# Side-chain substitutions in a minibinder against a MarR family regulator

A loop histidine, with a proline right beside it, is the landmark of this site on a MarR family transcriptional regulator from Actinomycetes. The binder is a helical miniprotein of 73 residues. All structures and changes in binding described here are computed, not measured.

Target: MDLAYELHDLVRTLDREAERMLRPLNLTYNRYLALEIVGEHPGVSGAQLARALGITEASCSALVRRLIADGLAADLAQKGGGNVRRLHLTENGELLRGKASHALGGPFDDVVRRLGFDPLRLAQTIRSIHDELKNG

Starting binder: MFFFFYYSASYEELRQDMIESAREGIRAARERGKGDPEALERLLRELEEAPDSPEVYVRLSREFARLMRKLLR

Predicted starting complex, target first:
């Protein structure tokens, strides 16, 4: 039993919980990730979003069209039928992103605090480890 | 939170994308008579002069998102 194993097992549990919590919001995991990425990176292009999600541009285009049709995102830069170029969340998109983020993050942070840890400090530690592995 | 690390583009590339989007946002705000084009212009200047820093990028992107939502209302 080691740290890497425990982290992997924890992530698997978090993924199951995420799917459960996203279902009532009518969000798949990729739709949730898109809301997070567009929310964190206003003006992100469709090509950039596809790279971030690890999916094809065609699949991302379909996902983005659905977000726009649902009133969750807008493409401000559209001028006569080009690519999706400058994505922004609408107010409804930001509200849904916030609701999903709270549902996924709040209970987990509460567990971490109940055990006597600081969620922010743990996140920074995990980030440092991740950055070191990417550079190594 | 975790998803910020999932995005692989450099902060320089992301900052350049946001600069371009801010220019378009300023134009749209003025054409529509909506939002706050002067705040967007100040943000654009901050973006153009910003260091390549994740913390600065995150702060500026949150402000940009807020200003753009005023425009999209």
């Amino acid at each position: 039993m080691d740290l890497a194993y425990e982290l992997h097992d924890l992530v698997r549990t978090l993924d199951r919980e995420a799917e459960r919590m996203l279902r009532p919001l009518n969000l798949t995991y990729n739709r949730y990730l898109a809301l997070e990425i567009v929310g964190e990176h206003p003006g992100v292009s469709g090509a950039q979003l596809a790279r971030a999600l690890g999916i094809t541009e065609a699949s991302c285009s379909a996902l983005v069209r659905r977000l726009i049709a649902d009133g969750l995102a807008a493409d401000l830069a559209q001028k006569g039928g080009g690519n999706v170029r400058r994505l922004h969340l609408t107010e409804n998109g930001e509200l849904l992103r916030g609701k999903a983020s709270h549902a996924l993050g709040g209970p987990f942070d509460d567990v971490v605090r109940r055990l006597g840890f600081d969620p922010l400090r743990l996140a920074q530690t995990i980030r440092s480890i991740h950055d070191e592995l990417k550079n190594g | 939170m975790f998803f910020f690390f999932y995005y692989s583009a450099s902060y320089e590339e992301l900052r350049q994308d946001m600069i371009e989007s801010a220019r378009e946002g300023i134009r749209a705000a003025r054409e529509r008579g909506k939002g706050d084009p002067e705040a967007l212009e100040r943000l654009l200047r901050e973006l153009e002069e910003a260091p390549d820093s994740p913390e600065v990028y995150v702060r500026l992107s949150r402000e940009f998102a807020r200003l753009m939502r005023k425009l999209l209302r």

That pair is target H41 and P42, flanked by helical residues such as I37, A52 and E94 and strand residues such as A74 and H88. Binder helices 1, 2 and 4 face this surface. Each variant is compared with the working design, meaning the best sequence so far.

## Y6→F + P54→E

Y6→F + P54→E is predicted to bind more tightly and becomes the working design. In helix 1, Y6 only grazes target A52, whereas F6 nestles against target I37, H41 and A52. Dropping the hydroxyl plausibly suits this largely nonpolar patch. Binder position 54 makes no lasting contact either way, though its contribution is not isolated.

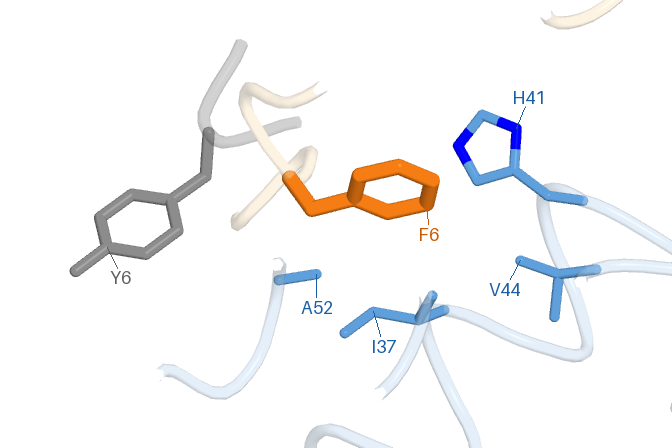
Y6→F near target I37, H41, V44 and A52, with the old binder laid onto the new pose (old side chain gray, new orange, target residues blue). Dashes in these pictures mark polar contacts in a single prediction; the discussion ignores those that don't recur across predictions.

## F3→N + Y57→R

F3→N + Y57→R is predicted to destabilize the complex and is not kept. In helix 4, Y57 both hydrogen-bonds to and rests against target H41, while arginine finds no stable partner. Binder position 3 goes from no regular contact to brushing target Y32. Losing the tyrosine's hold seems the likelier cause.

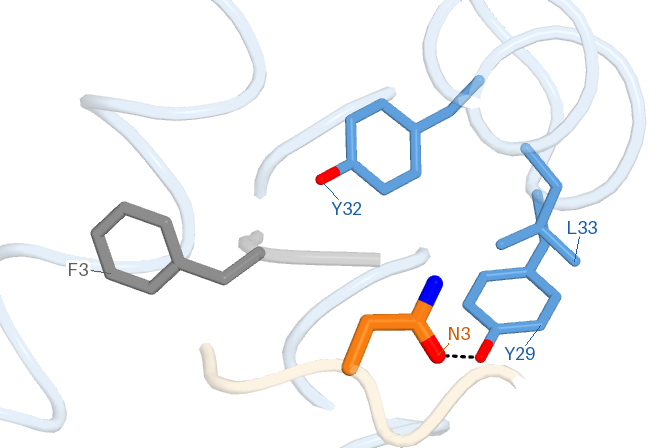
F3→N with target Y29, Y32 and L33, the old binder overlaid on the new pose.

## R69→N

R69→N alone is predicted to bind more weakly, so arginine stays. From helix 4, R69 lies against target T90 and E94 and forms a salt bridge with the latter. The shorter, neutral asparagine only skims that area, suggesting that reach, positive charge or both matter.

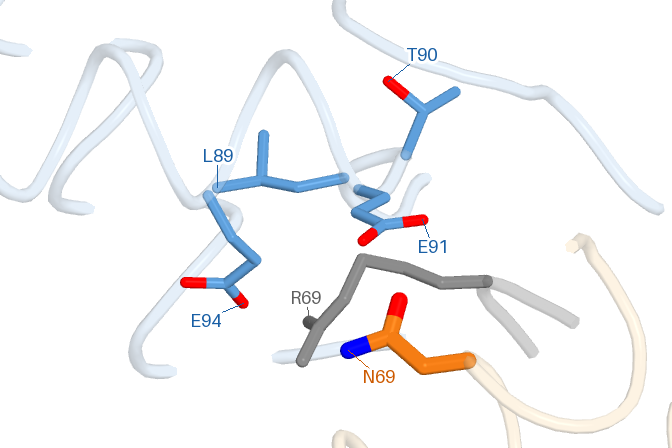
R69→N beside target L89, T90, E91 and E94.

## L14→Q + E31→T

L14→Q + E31→T is predicted to destabilize the complex greatly and is dropped. No reliable binding arrangement emerges. The old contacts do not explain this: binder L14 only brushes target H41 and Q48, and binder E31 has no consistent partner. An effect on helix 2 itself is possible.

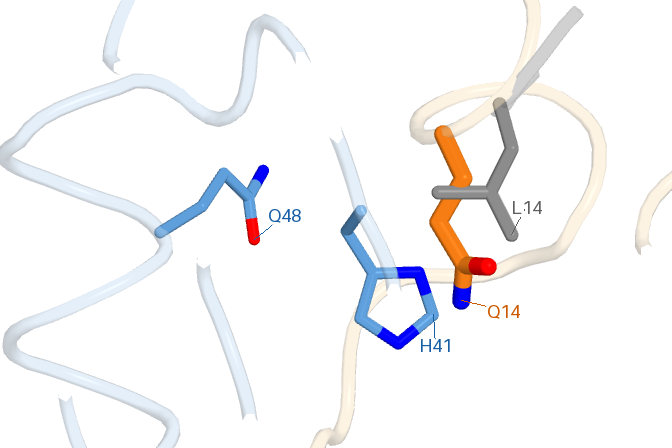
L14→Q beside target H41 and Q48.

## Y57→H + S61→L

With Y57→H + S61→L, the binder is predicted to bind far more weakly, and neither substitution is kept. Y57 and S61 normally meet target H41 and P42, respectively, but this variant cannot be placed with confidence. Histidine may fall short of tyrosine's reach, or leucine may crowd the target loop.

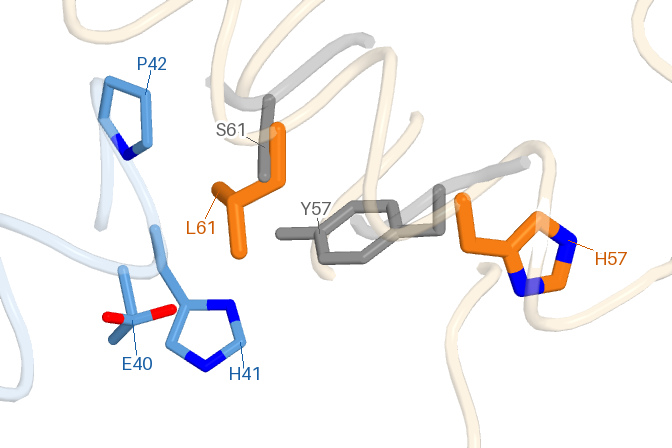
Y57→H + S61→L laid onto the earlier pose, with target E40, H41 and P42.

## S21→E + M68→S

S21→E + M68→S is predicted to destabilize the complex severely and is set aside. In the working design, S21 of helix 2 hydrogen-bonds to target H88, and M68 of helix 4 covers target L76 and H88. The variant's geometry is uncertain, but glutamate may fit poorly, and serine offers little of methionine's nonpolar surface.

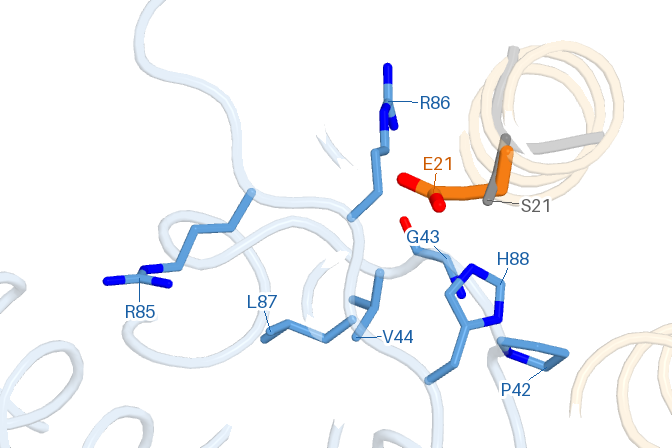
S21→E laid onto the earlier pose, near target P42, G43, R86 and H88.

## A9→S + R73→Y

A9→S + R73→Y is predicted to bind more weakly, leaving the working design unchanged. Both positions lie in binder loops. Neither residue at 9 engages the target steadily, and both at 73 just graze target E91. Elsewhere, binder M18 loses target P42, and target R86 trades binder E24 for D17 as its salt-bridge partner. The local contacts offer no clear cause.

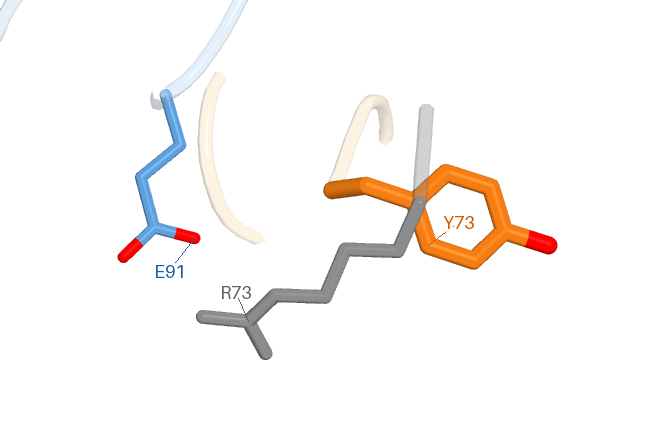
R73→Y next to target E91.

## F6→W + M68→N

The variant F6→W + M68→N is predicted to bind much more weakly and is discarded. It has no dependable modelled placement. Tryptophan could be too large for the spot between target I37, H41 and A52, while asparagine could forfeit methionine's packing against target L76 and H88. Both replacements of M68 come with a second substitution, so its role remains an inference.

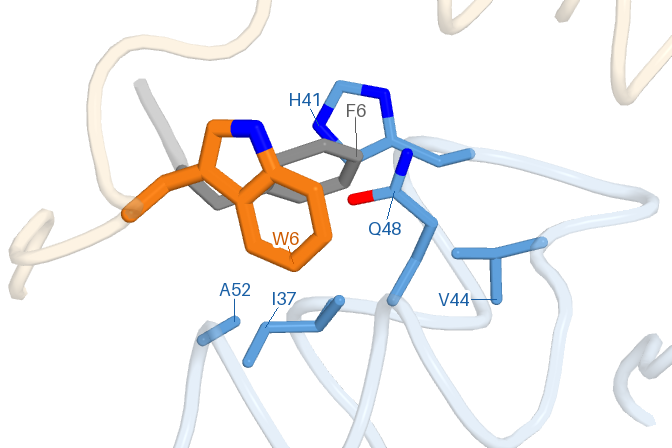
F6→W among target I37, H41, V44, Q48 and A52.

## Y57→Q + R69→H

Y57→Q + R69→H is predicted to destabilize the complex sharply and is not carried forward. The bound arrangement is unresolved. Glutamine lacks the ring that meets target H41, and mostly neutral histidine is a poor salt-bridge partner for target E94, so separate anchors on helix 4 may loosen together.

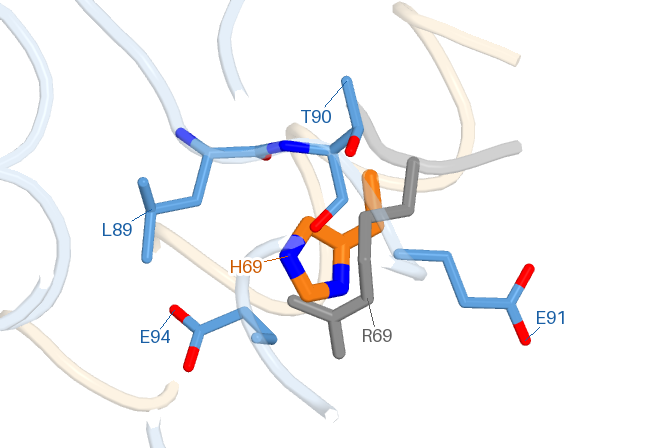
R69→H with target L89, T90, E91 and E94.

## L72→S

On its own, L72→S is predicted to bind far more weakly, so leucine remains. Near the end of helix 4, L72 sits against target A74 and L76; with serine, no convincing complex is modelled. A small polar group probably cannot replace that hydrophobic contact, and serine also favors helices less.

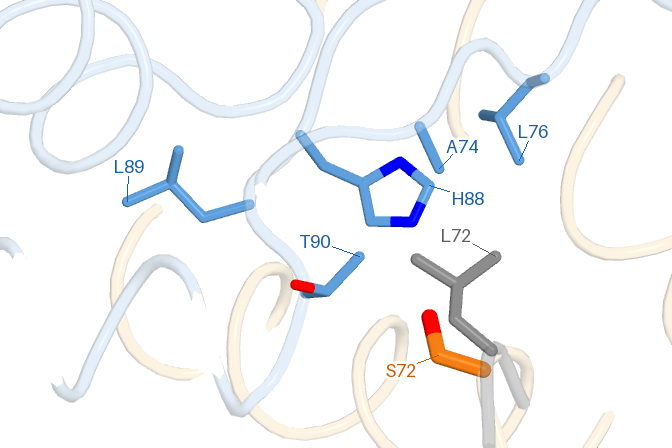
L72→S near target A74, L76, H88, L89 and T90.

## F6→V + R69→H

F6→V + R69→H is predicted to destabilize the complex and is passed over. Valine loses phenylalanine's contacts with target I37, H41 and A52. Histidine still leans on target E94, but without the salt bridge or the contact with target T90. Either loss could contribute.

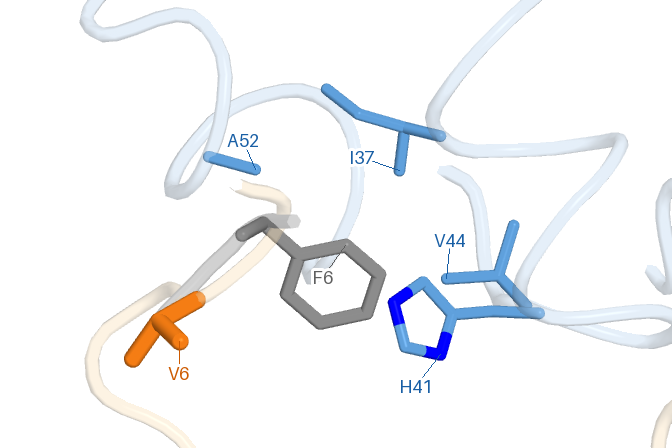
F6→V facing target I37, H41, V44 and A52.

## M18→V + R27→K

With M18→V + R27→K in helix 2, the binder is predicted to bind more weakly, and the pair is dropped. M18 rests on target P42, which valine scarcely reaches, while either residue at 27 only skims target Q78. Helix 1 contacts also shift. The short, branched valine is the likelier cause.

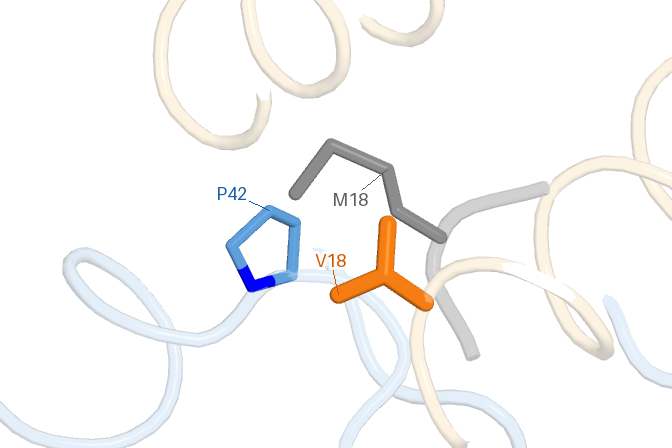
M18→V beside target P42.

## S21→D + F64→I

S21→D + F64→I is predicted to destabilize the complex strongly and is not adopted. No trustworthy placement results. Isoleucine removes the helix 4 ring that spans target P42 and H88, and aspartate may disturb serine's hydrogen bond to that histidine. Neither effect is isolated.

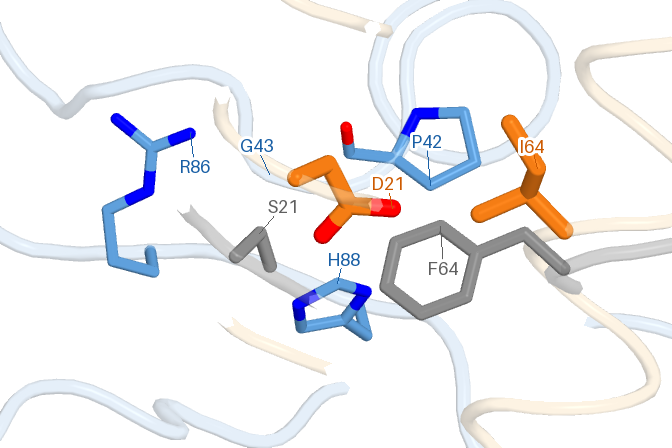
S21→D + F64→I with target P42, G43, R86 and H88.

## S21→N

S21→N is predicted to stabilize the complex and joins the working design. In place of serine's bond to target H88, asparagine hydrogen-bonds to target R86 and the backbone of P42 and G43, and lies against G43. This apparently outweighs losses elsewhere, including binder E24's salt bridge to target R86. An amide both donates and accepts hydrogen bonds, whereas aspartate and glutamate normally only accept, which may help explain the acidic variants.

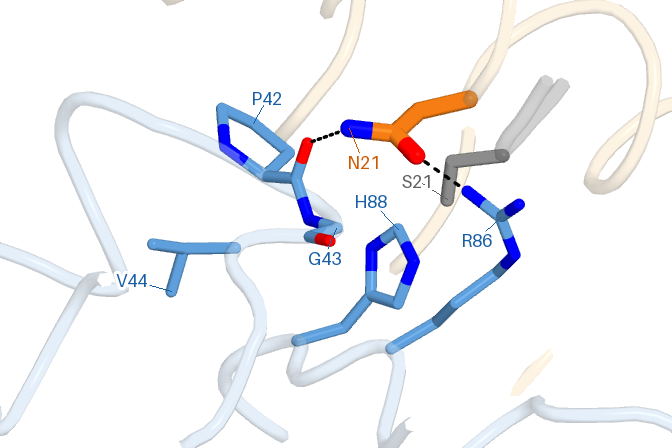
S21→N among target P42, G43, V44, R86 and H88.

## M1→N + F4→R

M1→N + F4→R is predicted to bind more tightly and is carried forward, although both positions lose contacts. M1 lies against target S101, while N1 merely brushes target E40. F4 meets target L33 and E36 and bonds through its backbone to target E40 and H41, while R4 has no lasting partner. Meanwhile, binder D17 and M18 gain contacts with target H41. The benefit may therefore come indirectly, from the interface resettling.

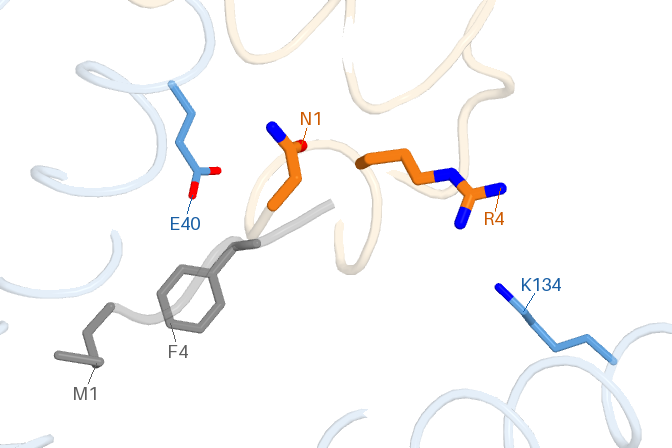
M1→N + F4→R with target E40 and K134, the old binder overlaid on the new pose.

## R32→K + R69→G

R32→K + R69→G is predicted to bind far more weakly and is rejected. Its position on the target is uncertain. Binder R32 only grazes target L76, but R69 now forms salt bridges with target E91 and E94. Glycine cannot make these and may loosen helix 4, making it the likelier cause.

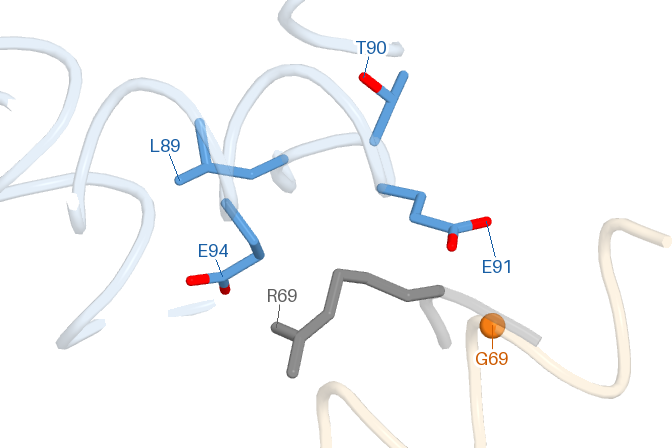
R69→G opposite target L89, T90, E91 and E94.

## What this target wants from a binder

The best design overall carries Y6→F + P54→E + S21→N + M1→N + F4→R. It is predicted to bind far more tightly than the start, with a confidently modelled interface.

Final binder: NFFRFFYSASYEELRQDMIENAREGIRAARERGKGDPEALERLLRELEEAPDSEEVYVRLSREFARLMRKLLR

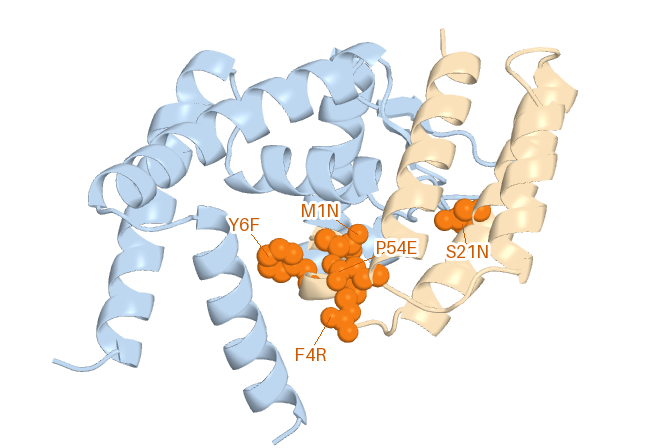
The final complex, with the target pale blue, the binder pale orange and side chains that differ from the start as orange spheres.

The predictions favor surrounding the target's H41 and P42 loop with a tyrosine at binder position 57, a long nonpolar side chain at 18, an aromatic ring at 64 and a neutral amide at 21. Binder D17 and the small S61 add hydrogen bonds nearby.

On helix 1, they favor phenylalanine at 6, though its partners shift. In the final model it meets target L33 and A52, while binder F3 covers target I37 and H41. Toward the end of helix 4, they favor hydrophobic M68 and L72 over target H88, A74 and L76, and a long, positive R69 beside target E91 and E94.

The evidence is cleanest for binder positions 21, 69 and 72, each changed alone; the other preferences are inferred from paired substitutions or contacts. The predictions argue against shortening and neutralizing R69, small polar residues at 68 or 72, acids at 21, valine or tryptophan at 6, and giving up the rings of Y57 or F64.